# Nanobody mutations against a bacterial cysteine methyltransferase

Target, a bacterial cysteine methyltransferase: MKEPNERYRNFFHDVYEVVRLIPPGRVSTYGAIAGYLGSRQGARTVGWAMQAAHALSGPEYVPCHRVINRLGVLTGKQFFGSPTAMQEALEAEGVPIIDDQVQDFAQRFWDPSTELQA

Starting nanobody, numbered sequentially: QVQLQESGGGLVQAGGSLRLSCAASGSISDIYITTWYRQAPGKQREWVATMPGSGITGYASSVEGRFTLSRDNAKNTVYLQMNSLKPEDTAVYYCNLERNYKGYWGQGTQVTVSS

Co-folded model of the target and the binder:
């Protein structure tokens, strides 16, 4: 790889485009997004993309609060403006949270591999 | 606070077309994400399409190629063009406009597709 920084920049951009499509009231996972984009080691790299996405605003806004781990846990909450901000954003969309975990996860899961694929 | 009104629903024969409108009470120039959902009686809401402020517009696989999202900022209105309609598209259609982690919902418009 001649330009590793450019490779990650392109992958982050692809992650942002997928996450922007997650509808309000639904959630997706780091692994599901990585799998859709064809990245073998991507769940961790999707996590890094989500951390970077917090700097984006306005038309570039990425709904980072809709991305959680495979168990439905809000592991990204520390990157929001307060300890409860991620939970509050999800609850405002009708997604119930108990003990940092999305309730009824299977019902709320938005998998880009099935939702976007014909 | 933004108030939304959907319109353009109705009864249409299979294979027909409808254009739904979602009119906002104020400017939509700072709306970053537009989403349409639909809900048939007794079923959970189903995602239809999302148009972000930047990037590509996404469509559910069940409507890809048949439905198109667009917006007209001068009219403060978002549109869902629905072509090649099927009886399975029968539902109440809701728009959601999102600003700064805050979403606003319309009250819905009924679409009924007869065979």
């Amino acid at each position: 790889m001649k330009e590793p920084n450019e490779r990650y920049r392109n992958f982050f951009h692809d992650v942002y485009e997928v996450v922007r499509l997650i509808p309000p009231g639904r959630v997706s996972t780091y692994g599901a997004i990585a799998g859709y984009l064809g990245s073998r080691q991507g769940a961790r790299t999707v996590g890094w993309a989500m951390q970077a996405a917090h700097a984006l605003s306005g038309p570039e806004y990425v709904p980072c609060h809709r991305v959680i781990n495979r168990l439905g846990v809000l592991t990204g909450k520390q990157f929001f403006g307060s300890p409860t901000a991620m939970q509050e954003a999800l609850e405002a969309e009708g997604v119930p949270i108990i003990d940092d975990q999305v309730q009824d996860f299977a019902q709320r899961f938005w998998d880009p591999s099935t939702e976007l694929q014909a | 606070q933004v108030q939304l009104q959907e319109s353009g629903g109705g009864l249409v024969q299979a294979g027909g077309s409808l254009r739904l409108s979602c009119a906002a009470s104020g400017s939509i120039s700072d709306i970053y994400i537009t989403t349409w959902y639909r809900q048939a009686p007794g079923k959970q809401r189903e995602w239809v399409a999302t148009m972000p402020g930047s990037g590509i517009t996404g469509y559910a696989s069940s409507v890809e190629g048949r439905f198109t999202l667009s917006r007209d900022n001068a009219k403060n209105t978002v549109y869902l063009q629905m072509n090649s309609l099927k009886p399975e598209d029968t539902a109440v259609y809701y728009c959601n406009l999102e600003r700064n982690y805050k979403g606003y919902w319309g009250q819905g418009t009924q679409v009924t597709v007869s065979s």

All structures and outcomes described here were computed, and none was measured experimentally.

## Candidate 1

The nanobody mutations p.Ser54Pro and p.Gly55Asn were strongly disfavored by the calculation. In CDR2, Ser54 had hydrogen-bonded to the target's Pro59 backbone and Glu60, but the mutant had no reliable pose. Proline restricts the backbone and glycine frees it, so either change may have distorted the loop.

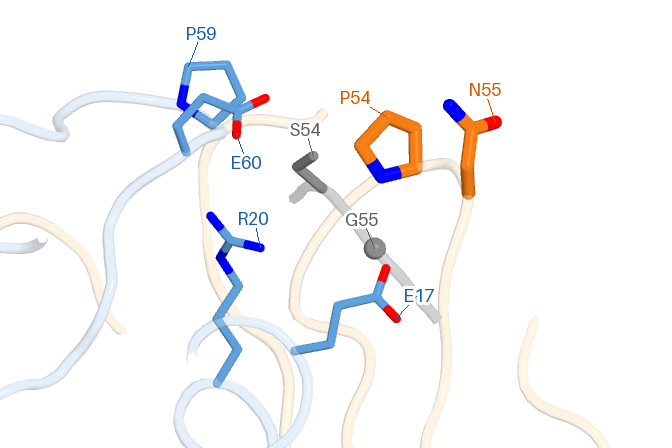
Mutations p.Ser54Pro and p.Gly55Asn are overlaid on the earlier pose near target Glu17, Pro59 and Glu60, with old side chains gray, new ones orange and target residues blue. Dashes in these pictures mark polar contacts in a single prediction; some don't hold up in repeat predictions, and the text doesn't count them.

## Candidate 2

With p.Ile33Glu and p.Tyr101Leu, computed binding fell sharply. Ile33 in CDR1 had packed against target Tyr61 and Pro63, and Tyr101 in CDR3 against target Tyr61 and His65. No dependable complex emerged, perhaps because this ring-rich patch suited neither an added charge nor the loss of an aromatic partner.

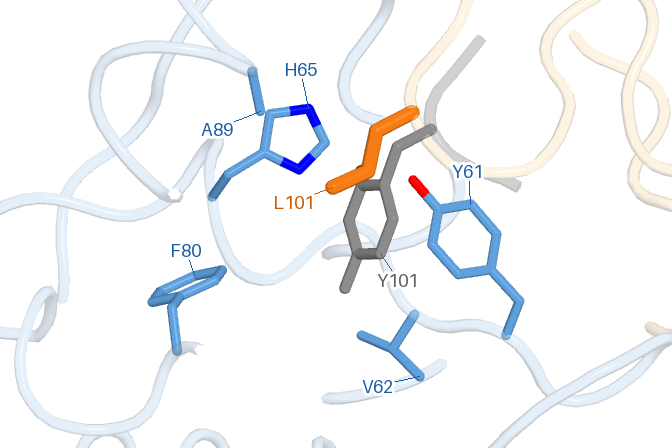
Mutation p.Tyr101Leu is overlaid on the earlier pose beside target Tyr61, His65 and Phe80.

## Candidate 3

Combining p.Ile33Leu, p.Gly55Ala, p.Tyr59Arg and p.Tyr101Ile was predicted to diminish binding greatly. The nanobody's Gly55 and Tyr59 had only grazed the target, whereas Ile33 and Tyr101 had flanked target Tyr61. Reshaping that pair was a plausible cause, though the uncertain pose left this unresolved.

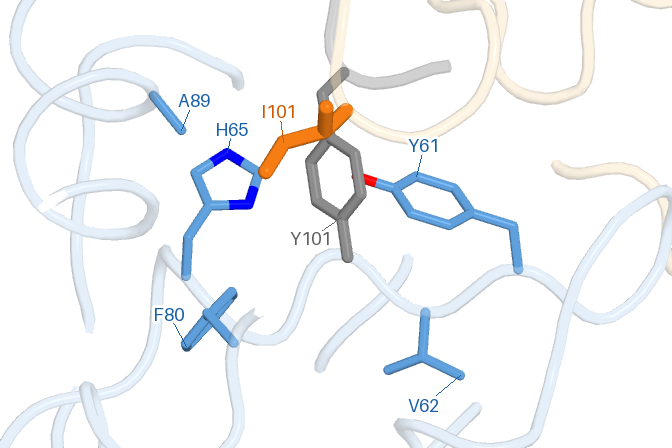
Mutation p.Tyr101Ile is shown with target Tyr61, His65 and Phe80.

## Candidate 4

The calculation favored p.Tyr32Ala, p.Ile56Arg and p.Asn96Trp, which together made the new running best. In CDR3, Trp96 kept asparagine's contact with target Pro24 and also reached Glu93. Ala32 traded target Gly58 and Pro59 for Tyr61, while Arg56 largely gave up isoleucine's packing on target Leu21.

Elsewhere, Ile33 gained target Arg20 and Tyr101 gained Pro63 and Cys64, although framework Tyr37 and Trp47 lost target Pro23 and Trp110, respectively. Tryptophan's broad ring is a good partner for proline and may have helped, but its effect was not isolated.

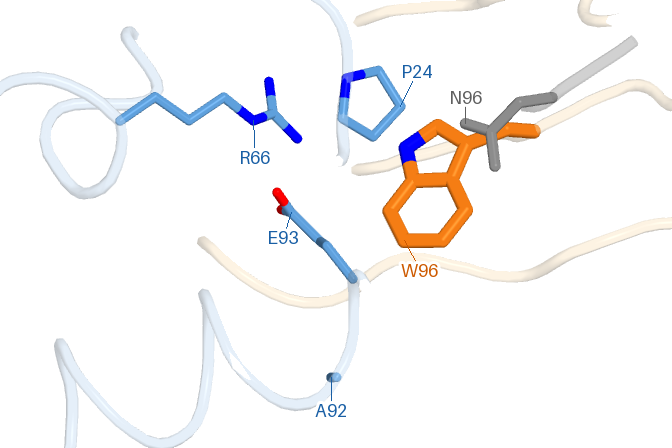
Mutation p.Asn96Trp is shown with target Pro24, Arg66 and Glu93.

## Candidate 5

Computed binding dropped steeply when p.Thr50Ile, p.Gly53Trp, p.Ser54Gly and p.Trp96Lys were added to the running best. The nanobody could no longer be placed with confidence. Thr50 had contacted target Leu21, and Gly53 and Ser54 had lain by target Pro59. Replacing Trp96's ring with a flexible, charged chain may have cost packing on target Pro24, but the CDR2 changes could also have contributed.

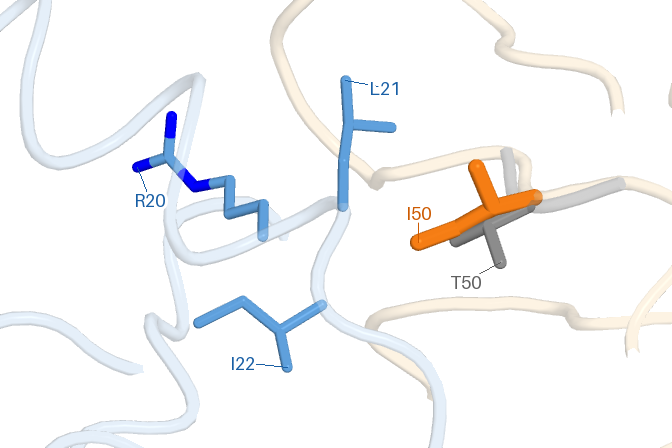
Mutation p.Thr50Ile is overlaid on the earlier pose near target Arg20, Leu21 and Ile22.

## Candidate 6

The pair p.Thr50Ser and p.Arg56His was disfavored by the calculation. His56, like the arginine before it, only brushed target Glu17 and Leu21. Ser50 lacked threonine's methyl group and barely reached Leu21, suggesting that nonpolar bulk at position 50 was useful.

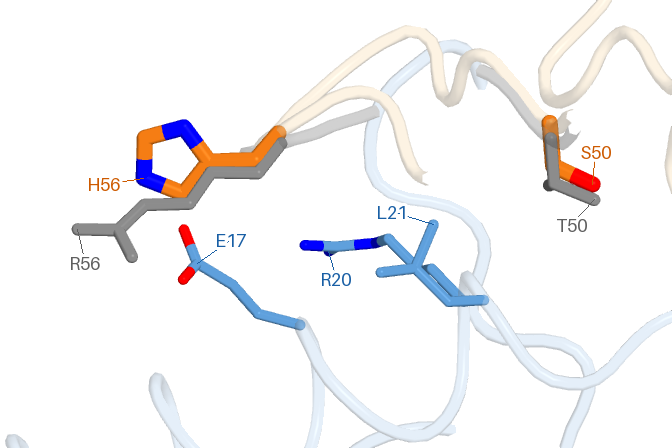
Mutations p.Arg56His and p.Thr50Ser are shown with target Glu17, Arg20 and Leu21.

## Candidate 7

Together, p.Ala32Tyr, p.Thr50Ile and p.Arg56Leu were predicted to diminish binding severely, and no credible pose remained. Ala32 had contacted target Tyr61, while Thr50 and, marginally, Arg56 had met target Leu21. More hydrophobic side chains were chemically reasonable there, so the contacts did not explain the result.

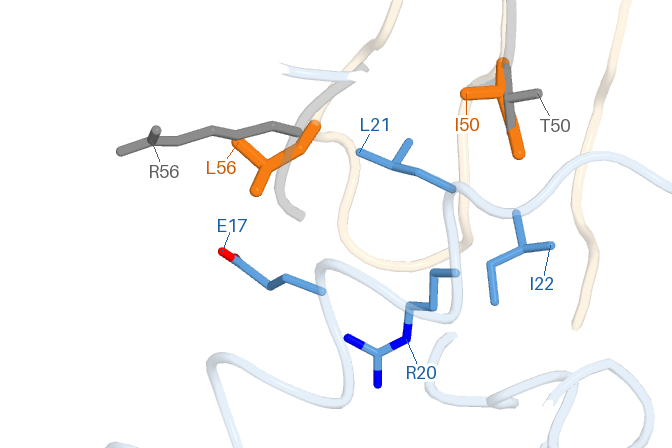
Mutations p.Thr50Ile and p.Arg56Leu are overlaid on the earlier pose near target Glu17, Arg20 and Leu21.

## Candidate 8

The set p.Pro52Trp, p.Ser54Ala, p.Gly55Lys and p.Arg99Asp sent computed binding far down. Pro52 had rested against target Arg20 and Leu21, and Ser54 had bonded to target Pro59; Gly55 and Arg99 had been peripheral. Tryptophan may have been too large for proline's place, though there was no trustworthy pose to confirm it.

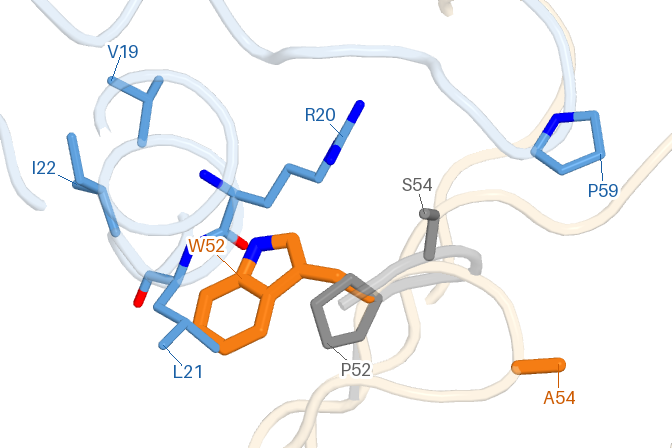
Mutations p.Pro52Trp and p.Ser54Ala are overlaid on the earlier pose beside target Arg20, Leu21 and Pro59.

## Candidate 9

The calculation heavily disfavored p.Thr50Ile, p.Trp96Ile, p.Asn100Phe and p.Tyr101Leu. In the running best, Tyr101 packed against target Tyr61, Pro63, Cys64, His65 and Phe80 and hydrogen-bonded to Tyr61 and the Val62 backbone. Removing both this ring and Trp96's probably stripped away much of CDR3's packing, and the mutant's position was uncertain.

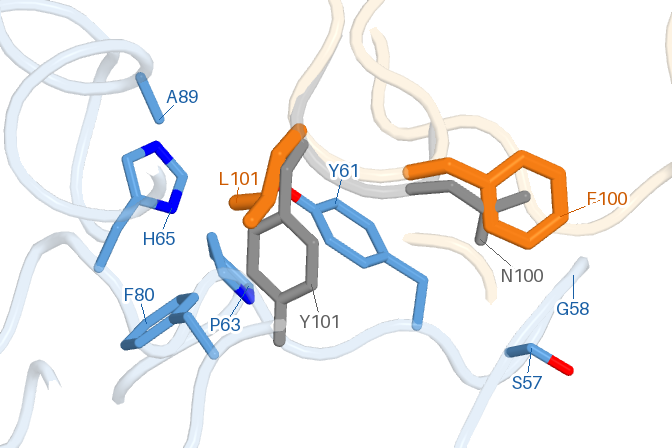
Mutations p.Tyr101Leu and p.Asn100Phe are overlaid on the earlier pose near target Gly58, Tyr61, His65 and Phe80.

## Candidate 10

Computed binding went up with p.Ala32Tyr, p.Gly53Tyr, p.Ser54His and p.Arg56Leu, and all were carried into the running best. The restored Tyr32 covered target Gly58 and Pro59 as well as Tyr61. Tyr53 packed on Pro59, which glycine had scarcely reached. The nanobody's His54 gave up serine's backbone bond to Pro59 but packed against it and hydrogen-bonded to target Glu60.

Leu56 stayed marginal, while Tyr37 regained target Pro23 and Asn100 settled against target Ser57 and Tyr61. Surrounding Pro59 with aromatic rings was a likely source of the predicted gain, though no single mutation could be credited.

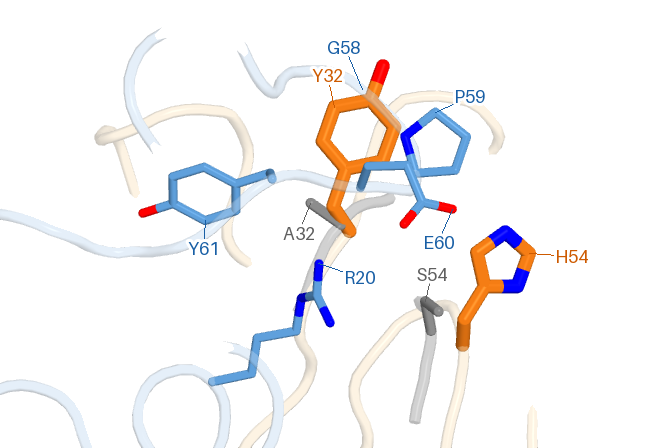
Mutations p.Ala32Tyr and p.Ser54His are shown with target Gly58, Pro59, Glu60 and Tyr61.

## Candidate 11

A large loss of binding was predicted for p.Tyr53Asn, p.Glu98Leu and p.Tyr101Asn. In CDR3, Glu98 had formed a salt bridge with target Arg66 and a hydrogen bond with Tyr61, neither available to a leucine side chain. The asparagines also removed rings from beside target Pro59 and His65. Any of these losses might have explained the lack of a convincing pose.

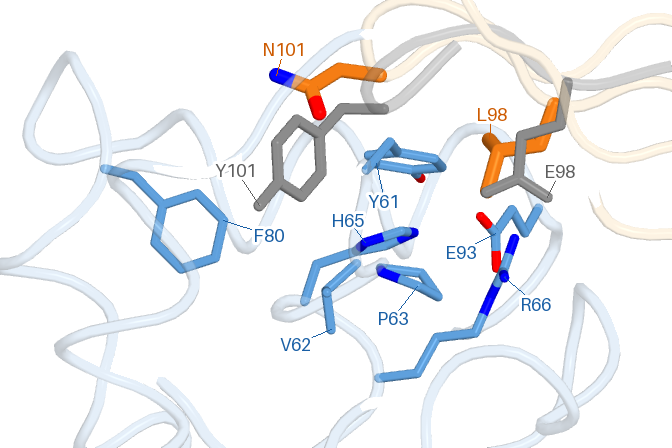
Mutations p.Tyr101Asn and p.Glu98Leu are overlaid on the earlier pose near target Tyr61, His65, Arg66 and Glu93.

## Candidate 12

Introducing p.Tyr32Trp, p.Glu98Ala and p.Tyr101Phe drove computed binding sharply down and left the complex ill-defined. Trp32 added bulk where tyrosine had met target Pro59, and Ala98 could not pair with target Arg66. Phe101 kept a ring but lacked the hydroxyl that presumably bonded to target Val62.

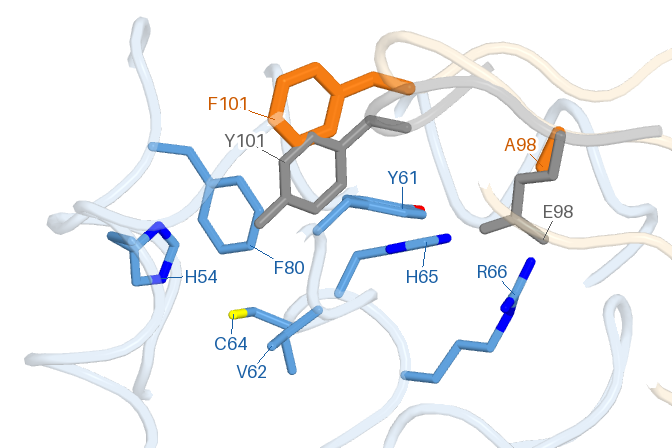
Mutations p.Tyr101Phe and p.Glu98Ala are overlaid on the earlier pose beside target Tyr61, Val62 and Arg66.

## Candidate 13

Mutations p.Pro52Val and p.Tyr101Trp were strongly disfavored by the calculation, which found no secure placement. Valine may have loosened CDR2 where proline had met target Arg20 and Leu21. Alternatively, tryptophan may have fitted poorly into tyrosine's site among target Tyr61, His65 and Phe80.

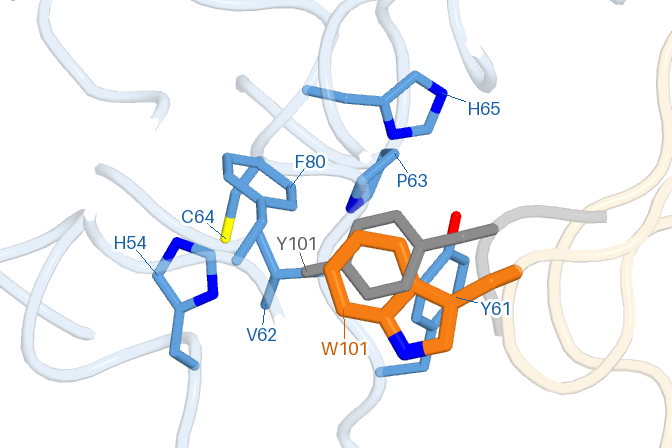
Mutation p.Tyr101Trp is shown with target Tyr61, Val62, His65 and Phe80.

## Candidate 14

The CDR2 mutations p.Thr50Ile and p.Gly58Ala were predicted to boost binding and joined the running best. Ile50 packed on target Leu21 as threonine had, now with a wholly nonpolar side chain. Ala58 lightly touched target Leu116 in addition to Leu21. Better hydrophobic matching was plausible, although the contacts changed little.

All the residues introduced in candidate 7 were now present in a favored design, so their computed effect evidently depended on their neighbors.

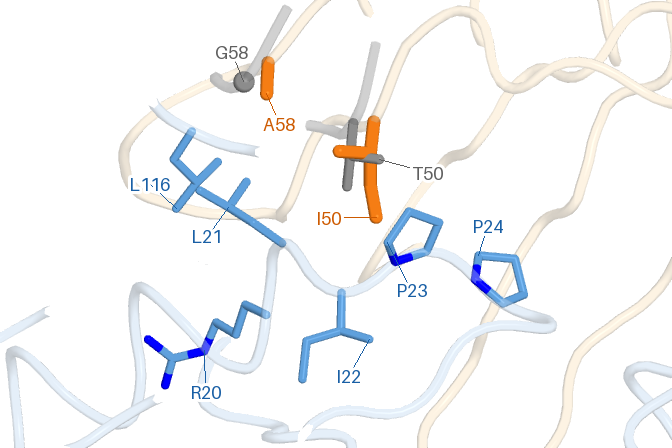
Mutations p.Thr50Ile and p.Gly58Ala are shown with target Leu21, Pro23 and Leu116.

## Candidate 15

With p.Ile33Tyr and p.Asn100Leu, computed binding went down substantially. Tyr33 retained contacts with target Arg20, Tyr61 and Pro63 and even added a hydrogen bond to the Arg20 backbone. However, Leu100 lost asparagine's bond to the target's Gly58 backbone, and Tyr101 lost its bond to target Val62. Those CDR3 losses may have outweighed the new interaction.

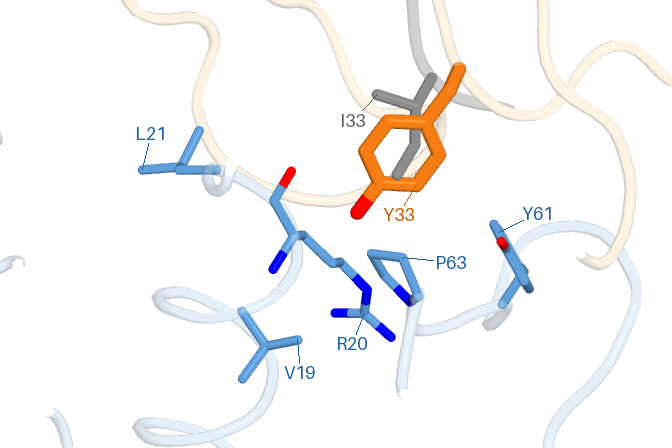
Mutation p.Ile33Tyr is shown with target Arg20, Tyr61 and Pro63.

## Candidate 16

The combination of p.Thr35Tyr, p.Glu98Gln and p.Asn100Leu was predicted to diminish binding markedly, with no reliable pose. Tyrosine may have crowded the spot where Thr35 in CDR1 had touched target Pro24. Gln98 lacked the charge to pair with target Arg66, and Leu100 again lacked a side chain able to bond to target Gly58.

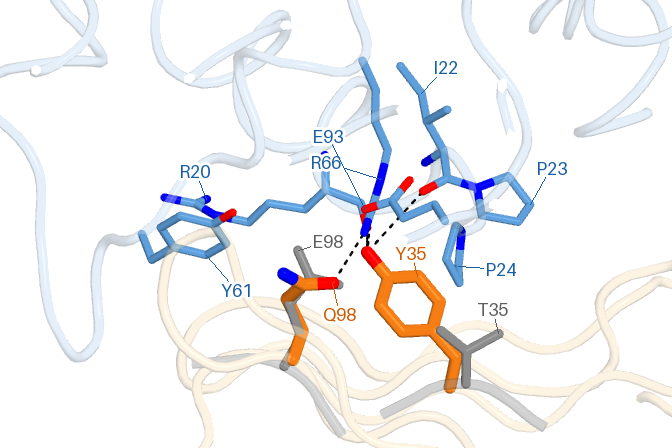
Mutations p.Glu98Gln and p.Thr35Tyr are shown with target Pro24, Tyr61 and Arg66.

## Candidate 17

Although conservative, p.Tyr32Phe, p.Glu98Asp and p.Tyr101Phe were heavily disfavored by the calculation. Both phenylalanines lacked tyrosine's hydroxyl, and the shorter aspartate may have fallen short of target Arg66 and Tyr61. The pose was too uncertain to distinguish these possibilities.

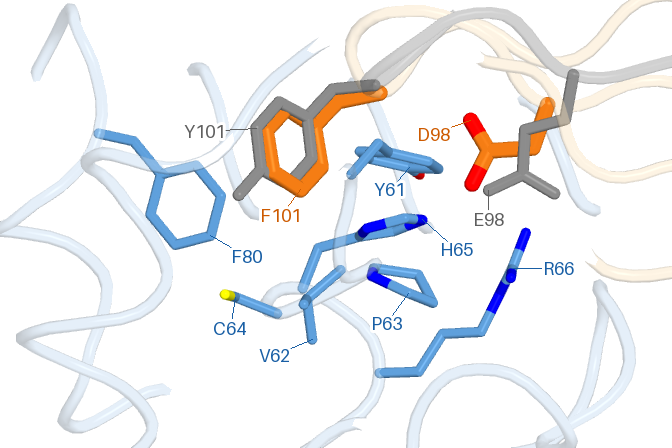
Mutations p.Tyr101Phe and p.Glu98Asp are overlaid on the earlier pose near target Tyr61, Val62 and Arg66.

## The final design

Candidate 14 was the best overall, with a confidently modelled interface and far better predicted binding than the start. It carried p.Thr50Ile, p.Gly53Tyr, p.Ser54His, p.Ile56Leu, p.Gly58Ala and p.Asn96Trp.

Final nanobody: QVQLQESGGGLVQAGGSLRLSCAASGSISDIYITTWYRQAPGKQREWVAIMPYHGLTAYASSVEGRFTLSRDNAKNTVYLQMNSLKPEDTAVYYCWLERNYKGYWGQGTQVTVSS

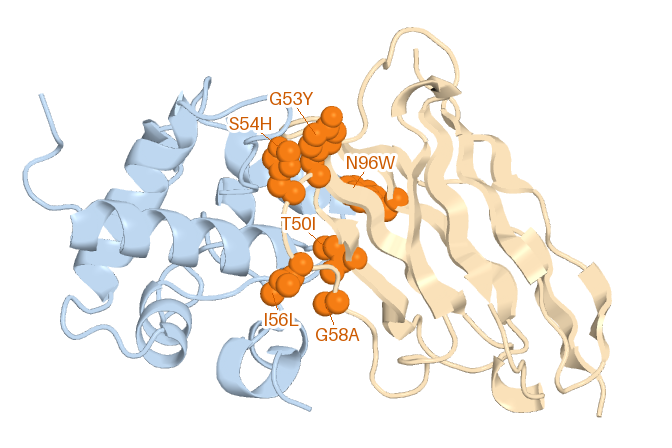
The final complex is shown with the target pale blue, the nanobody pale orange and side chains that differ from the start as orange spheres.

## What the target wanted from a binder

The predictions favored close packing around the target's loop from Gly58 to Pro63 and the adjoining His65 and Arg66. On the nanobody, this meant aromatic Tyr32, Tyr53 and His54 around target Pro59, with hydrophobic Ile33 against Tyr61 and Pro63. CDR3 supplied polar Asn100 for the Gly58 backbone, acidic Glu98 for Arg66, and Tyr101 for both ring packing and a bond to Val62.

At the neighboring patch, the predictions favored compact, nonpolar Ile50 and Pro52 against target Leu21, and small Thr35 with aromatic Tyr37 and Trp96 around target Pro24.

The changes to avoid were chiefly replacements of Tyr101 or Glu98, even conservative ones. Every candidate that altered Ile33, Pro52, Gly55 or Asn100, or removed Trp96, was also strongly disfavored. Because mutations always came in groups, these preferences remained inferences about combinations.